Mutations of a minibinder against a CBS-domain protein

The target was a putative signal transduction protein with CBS domains, from Synergistales.

Target sequence: MRIADVMDRDLTALTVDSTLGEAIEVLSRHGLTGVPVVDDQLRLVGFLSEQDIVRAALPGYFEYLQDSFVIPDFGQFQNRLRRVSLERVEKYMVRKVISFQEDDSDFYVAMTLIKHNIKRAPVVLDGILAGMVNRADLLERIMCDELNGQA

Starting minibinder: PPRDEMERYPLSDGRTLAVVPVKSSDGRPLDIVRVRLPSPGVLHLTPEVYPRLTDEAIAAMVEALERER

The predicted pose of the binder on its target:
């Protein structure tokens, strides 16, 4: 089947003008670990994840995890997070986004997500954000379609 | 003549209806309809990719969205 026939069309996106504070709220409200970013023409221009937000608040923090005494204090982390929350998502988003075309097969998309260890990815139509696909949900839909088609 | 650029229709509650002209993979002209929420700048897509919409159809959508609020 085409990915456009199975993708999630009721989705959440940020704009380039969104702040990191708004991004955190969106991720929390929807239970997401990452969200696509669009421009004023609704074209896909980036992707922002919780890891990108943490890197913004704590540059080099993940390199410090090998040394347990470098764990930041909650008050320090809170203050840094509040400071970066006013900054634009455009500054911290990933610009090289793995995305799919609306007519890509669901099987090709599933294999590509597995190959790159990606849980969620955007689908575009003529460069415009058209939907999102979730790896686990996609695999479930593929398996259920084969089982239902045997009735 | 078909629309060449996105059209935006602000709603009274701060949402914006956007009609985005696109082409399908086989080159057919289509419209994508989206409703943008006012804050925190979140997009929600309506569930359908329509064939090219008339101005009357768009006006009816705006009217329906205004009544639902």

All structures and effects on binding described here were predicted computationally, and none was measured.

The first trial made the mutation V22I in the binder's second strand, where Val22 lay against target residues Leu125, Asp126 and Ile128. Predicted affinity decreased, and the starting design remained the incumbent. The variant could not be placed reliably on the target. Isoleucine is only one methylene larger than valine, so this site may have had little room to spare.

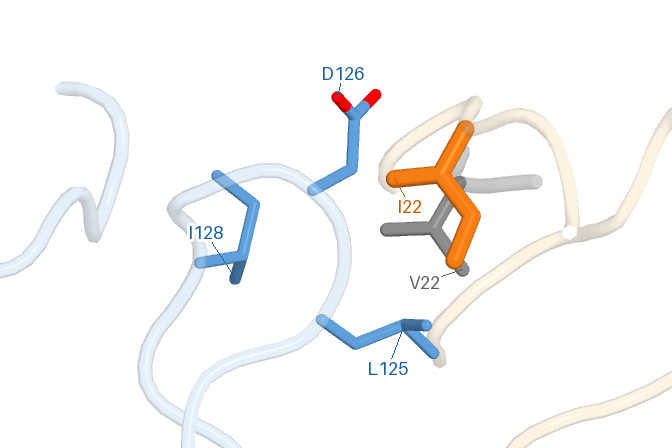
V22I beside target Leu125, Asp126 and Ile128, with the old side chain in gray, the new one in orange and target residues in blue. In every panel, a dashed line is a polar contact in that particular model; the text goes by what most predictions agree on, which may be fewer bonds.

The next trial combined Y9F/P47I. Binder Tyr9, in the first strand, had no lasting contact with the target, and Pro47, in the fourth, only grazed target Arg9. The pair outperformed the incumbent in silico and replaced it. Phe9 stayed clear of the target, whereas Ile47 hydrogen-bonded backbone to backbone with Arg9 and packed against target Leu11 and Ala130. Nearby, binder Thr46 gained a hydrogen bond to target Asp10 and binder Val49 met target Leu125, although binder Ser25 stopped packing against target Asp103. Unlike proline, isoleucine has a backbone NH and favors strands, which could explain the gain, but this trial did not separate the mutations.

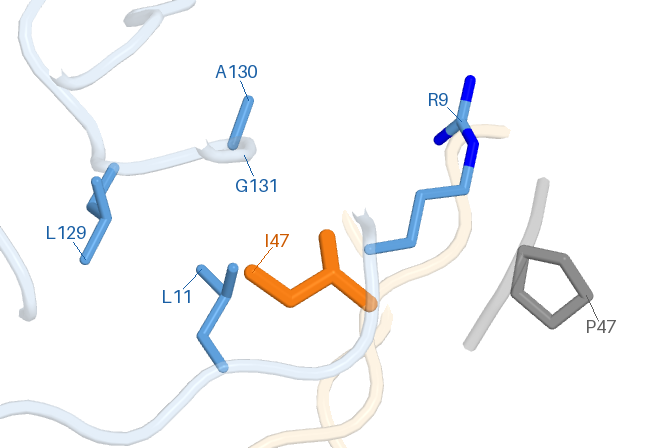
P47I near target Arg9, Leu11 and Ala130, with the old binder laid onto the new pose.

S25D/P40Y altered two binder loops. Ser25 had hydrogen-bonded to target Asp103 and, through its backbone, to target Glu102, while Pro40 just brushed target Glu22. This variant scored far below the incumbent and yielded no dependable model of the complex. An aspartate beside two target carboxylates would probably be repelled, though the bulky tyrosine might also have been responsible.

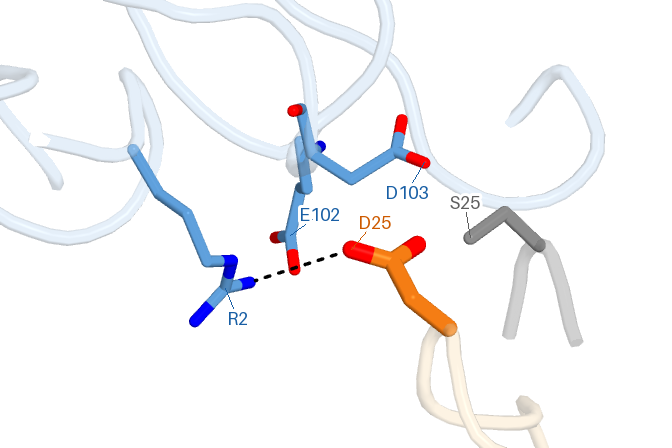
S25D with target Arg2, Glu102 and Asp103.

In R34I/I47P, the third-strand binder residue Arg34 had rested against target Leu42 and Leu129 and hydrogen-bonded to the Leu129 backbone. Ile47 had supplied the backbone pairing with target Arg9 and the packing on Leu11 and Ala130. Predicted affinity fell steeply, and the binder's position became uncertain. Restoring proline plausibly disturbed the strand pairing, but the share due to Ile34 could not be read from this trial alone.

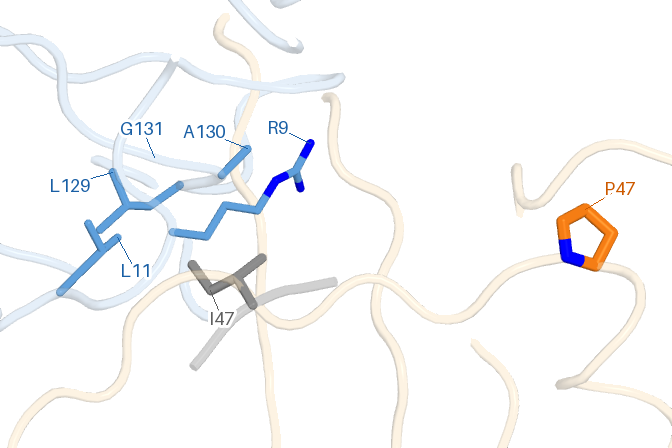
I47P near target Arg9, Leu11 and Ala130, with the variant laid onto the earlier design's pose.

S24I replaced a serine in the binder's second strand that made only glancing contact with target Glu102 and Leu125. The variant scored level with the incumbent and was not kept. Ile24 packed against Leu125, but neighboring Ser25 lost its hydrogen bonds to target Glu102 and Asp103. The nonpolar gain and the polar loss may have cancelled.

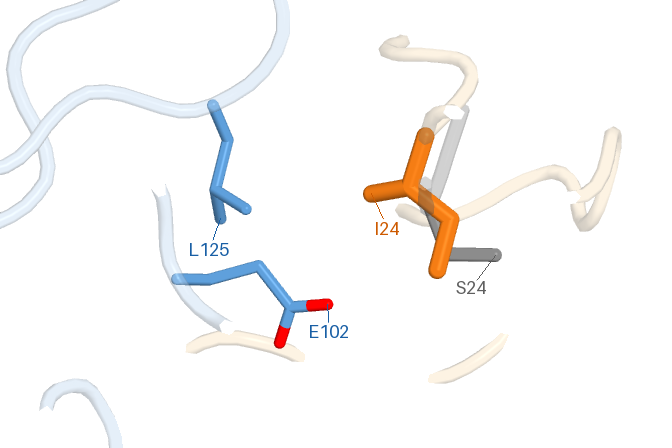
S24I with target Glu102 and Leu125.

R8K/I47E changed binder Arg8, a first-strand residue hydrogen-bonded to the backbone of target Asp40, together with Ile47 at the Arg9, Leu11 and Ala130 site. The combination was expected to hurt binding severely, and no convincing bound arrangement emerged. Glutamate would put a charge against nonpolar target side chains, a likely penalty even with Arg9 close by. A contribution from the shorter Lys8 could not be excluded.

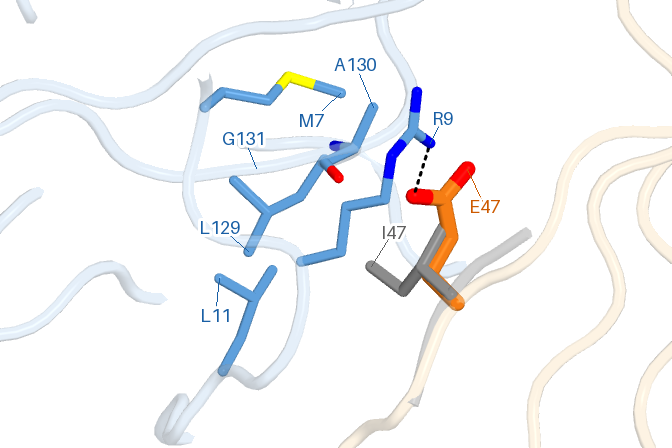
I47E among target Met7, Arg9, Leu11 and Ala130.

R8M/I47V varied the same binder residues, again replacing the arginine bonded to target Asp40 and the isoleucine on target Leu11 and Ala130. Predicted affinity was essentially unchanged, so the incumbent stood. Val47 preserved both that packing and the backbone pairing with target Arg9. Met8 found no stable partner, and binder Met6 lost contact with target Gln41. The Arg8 hydrogen bond thus appeared dispensable, and a smaller β-branched residue seemed adequate at position 47.

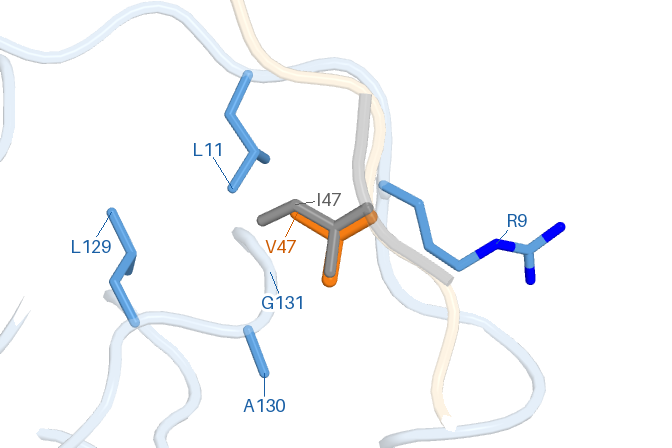
I47V with target Arg9, Leu11 and Ala130.

K23L/P40A involved two peripheral binder residues: Lys23, in the second strand, skimmed target Leu125 and Asp126, and Pro40 skimmed target Glu22. The pair neither helped nor hurt appreciably in silico and was set aside. Leu23 hydrogen-bonded to Asp126 through its backbone, an interaction that needs no particular side chain, and Ala40 remained as marginal as the proline had been.

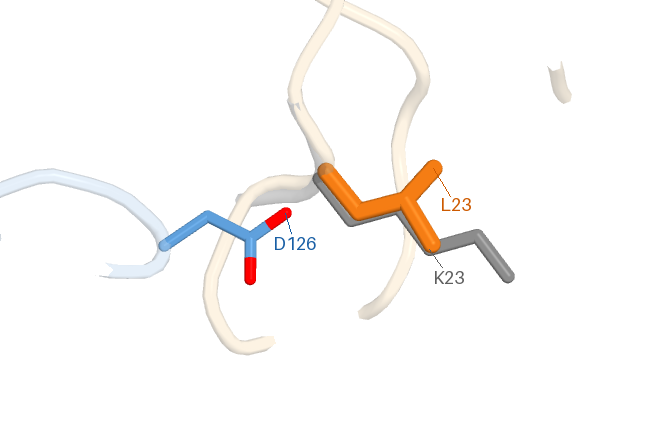
K23L beside target Asp126.

I47P was then tested alone, removing the binder isoleucine that paired with target Arg9 and covered Leu11 and Ala130. It underperformed the incumbent in silico, and its placement on the target was unreliable. Because Phe9 was still present, the result supported Ile47 as a source of the earlier gain from Y9F/P47I. The decline was smaller than with R34I/I47P, suggesting that Ile34 had done additional harm in that variant.

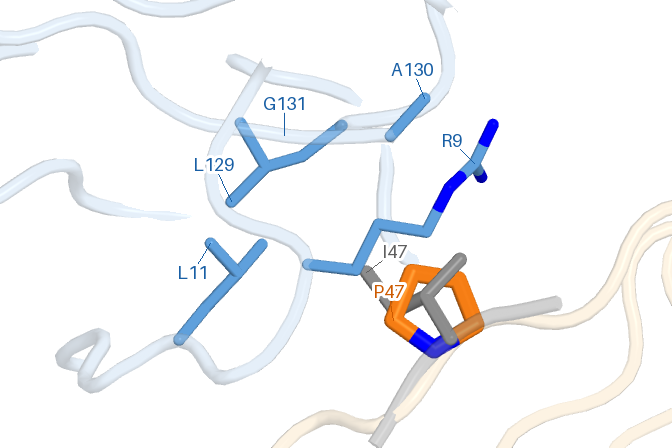
I47P with target Arg9, Leu11 and Ala130.

R34V shortened the binder side chain that lay on target Leu42 and Leu129 and hydrogen-bonded to the latter's backbone. Predicted affinity increased greatly, and the variant became the incumbent. Val34 retained only the packing against Leu42. In addition, binder Leu43 stopped packing on target Ala13, and binder His44 on target Thr12, so the contacts did not explain the improvement. A compact, strand-favoring residue may have suited this nonpolar spot better than a long, charged one. Given the result with isoleucine, size would have to matter as well as hydrophobicity.

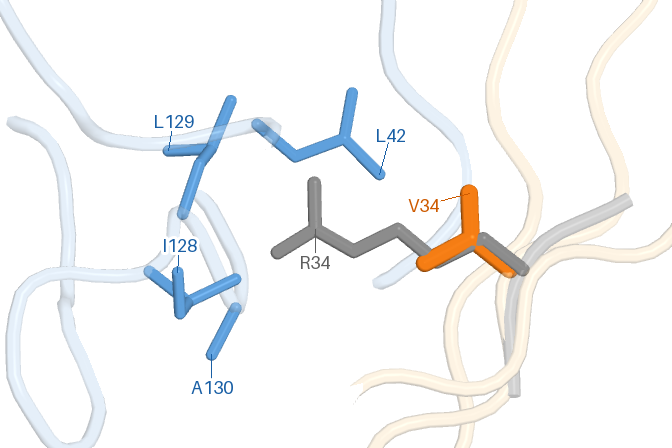
R34V with target Leu42, Ile128, Leu129 and Ala130.

Y50L exchanged a residue in the binder's fourth strand that had no persistent contact with the target. The variant scored about the same as the incumbent and was not adopted. Leu50 was equally detached, consistent with a position outside the interface.

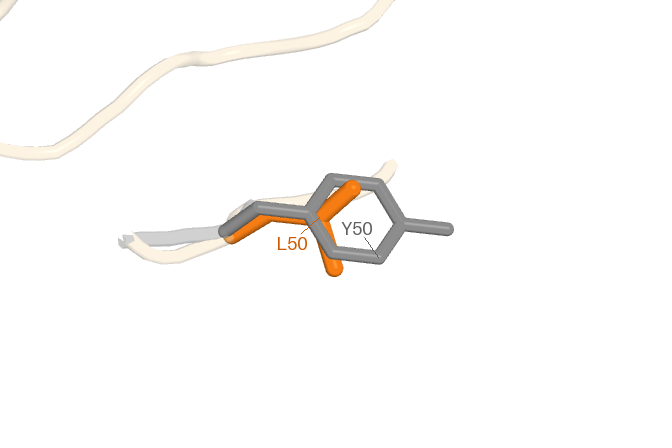
Y50L, with no target residue close enough to be drawn.

V34T/I47L made two conservative substitutions in the binder, at the valine on target Leu42 and the isoleucine at target Arg9, Leu11 and Ala130. Predicted affinity dropped sharply, and the binder shifted on the target. Thr34 scarcely reached Leu42, and Leu47 held no consistent contact. Binder Thr46 instead bonded to the backbones of target Arg9 and Ala130, and binder Pro40 settled against target Glu22. Binder Gly41, Val42 and Leu43 lost, respectively, a hydrogen bond to target Ser18, packing on Val26 and backbone pairing with Ala13. The fourth strand seemed to have slipped, perhaps because leucine lacks β-branching, because threonine brought a hydroxyl to a nonpolar site, or both.

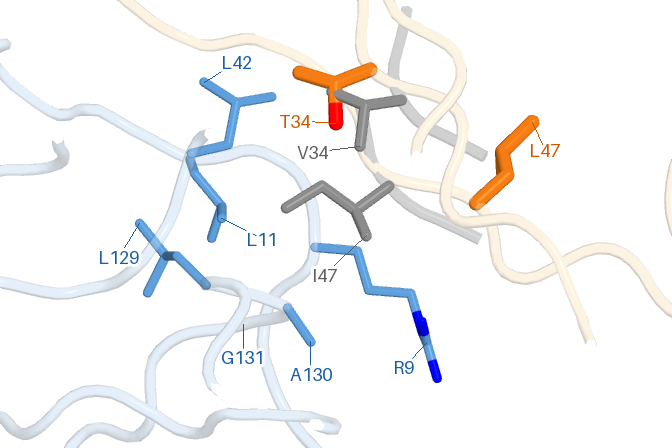
V34T/I47L with target Arg9, Leu11, Leu42 and Ala130.

V22F/L45H replaced binder Val22, seated on target Leu125, Asp126 and Ile128, and Leu45, whose backbone paired with target Leu11. The variant fell far short of the incumbent in silico, with no trustworthy binding geometry. If isoleucine had been too large at position 22, phenylalanine would be harder still to fit. The more polar His45 might also have unsettled the pairing strand.

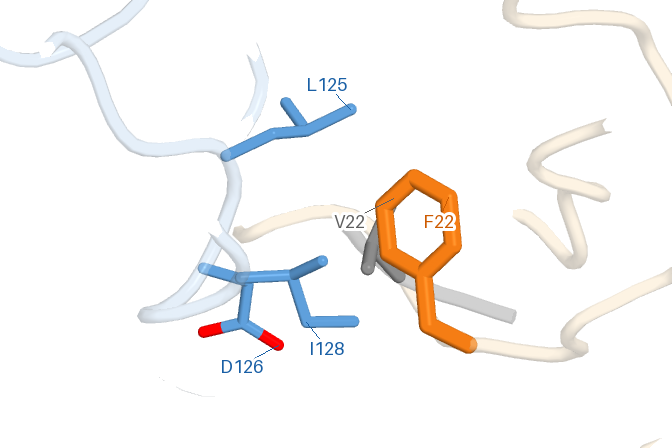
V22F with target Leu125, Asp126 and Ile128.

V22A/I47P changed the binder's valine on target Leu125, Asp126 and Ile128 along with its isoleucine at target Arg9, Leu11 and Ala130. The mutations were together expected to hurt binding and were discarded. Ala22 touched only Asp126, apparently too short to reach the hydrophobic side chains. Pro47 still packed on Leu11 and Ala130 and made a backbone hydrogen bond to Arg9, but the backbone-to-backbone pairing was gone, as was a salt bridge from binder Glu48 to Arg9. Since I47P had been unfavorable by itself, the cost of Ala22 remained uncertain.

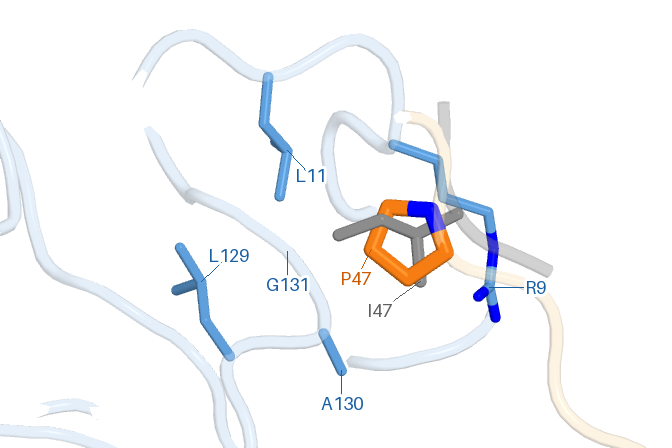
I47P near target Arg9, Leu11 and Ala130.

A18D/R69Q changed Ala18, in the binder's second strand and only lightly touching target Leu42, and the C-terminal Arg69, which had no regular target contact. The pair scored above the incumbent and was carried forward. Asp18 packed against Leu42, while Gln69 stayed away from the target. The longer side chain at position 18 may have helped, but aspartate is an unusual partner for leucine. Both mutations also made the binder more negative, and neither could be credited individually.

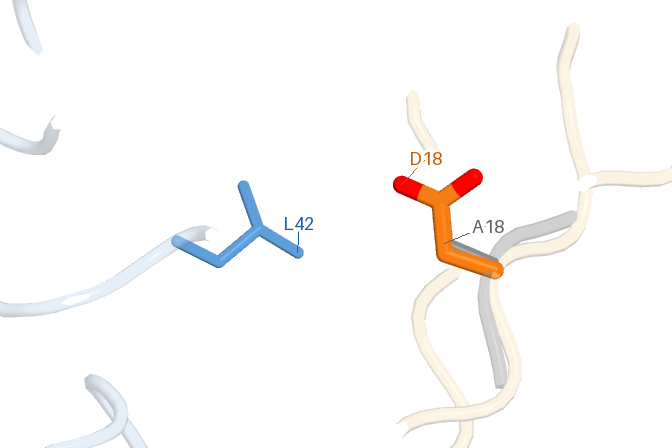
A18D beside target Leu42.

P40N/L43I altered binder Pro40, at the fringe of target Glu22, and Leu43, which paired with the backbone of target Ala13 and packed on Thr15. Predicted affinity held steady, and the incumbent was retained. Asn40 remained peripheral. Ile43 kept the leucine's interactions and added packing on Ala13, while binder Val42 gained contact with target Thr12. Either aliphatic residue appeared able to support the pairing.

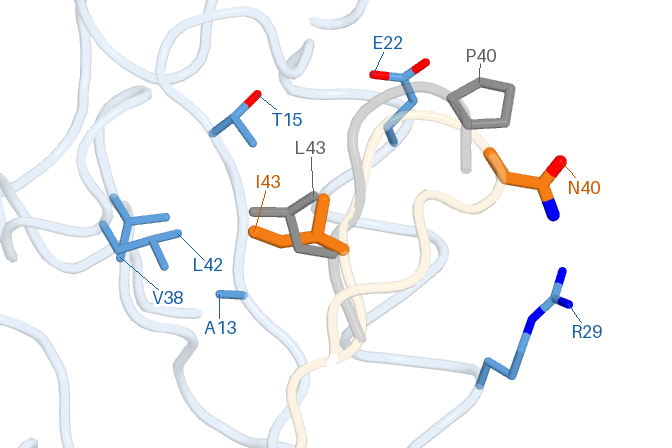
P40N/L43I with target Ala13, Thr15, Glu22 and Leu42.

The best design overall carried Y9F/A18D/R34V/P47I/R69Q. It scored far above the starting minibinder, and its interface was predicted with confidence.

Final sequence: PPRDEMERFPLSDGRTLDVVPVKSSDGRPLDIVVVRLPSPGVLHLTIEVYPRLTDEAIAAMVEALEREQ

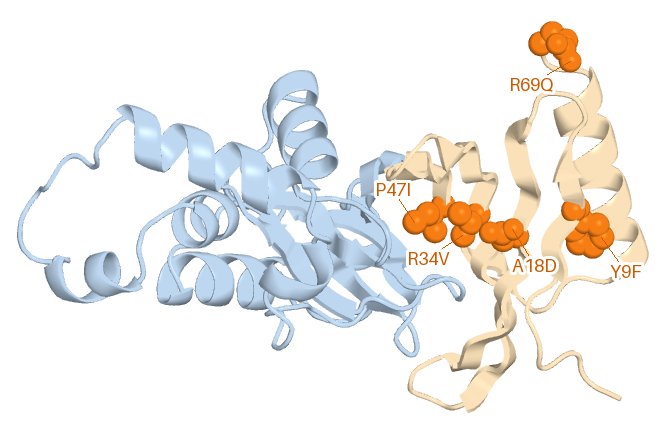
The final complex, with the target in pale blue, the binder in pale orange and side chains that differ from the start as orange spheres.

Taken together, the predictions favored a binder strand that paired with the target's backbone, with binder positions 43, 45 and 47 meeting target Ala13, Leu11 and Arg9. Position 47 was best served by isoleucine or valine, offering a backbone NH and a β-branched side chain for target Leu11 and Ala130. Proline was unfavorable there, and glutamate and leucine appeared only in poorly scoring pairs. Position 43 accepted leucine or isoleucine, while His44 and Thr46 added hydrogen bonds to target Thr12 and Asp10.

Beside this strand, the predictions favored compact nonpolar side chains. Binder Val20, Val22, Ile32 and Val49 covered the target's Leu125 and Ile128 patch, and no replacement of Val22, larger or smaller, appeared in a variant that matched the incumbent. Against target Leu42, valine at position 34 was strongly preferred to arginine, and aspartate at position 18 belonged to a favorable pair. Binder positions 8, 23, 24 and 50 seemed tolerant, as did position 40 for small residues. The features to avoid, as far as these predictions showed, were extra bulk at position 22, proline at position 47 and, more tentatively, charge at position 47 or an acidic residue facing target Glu102 and Asp103.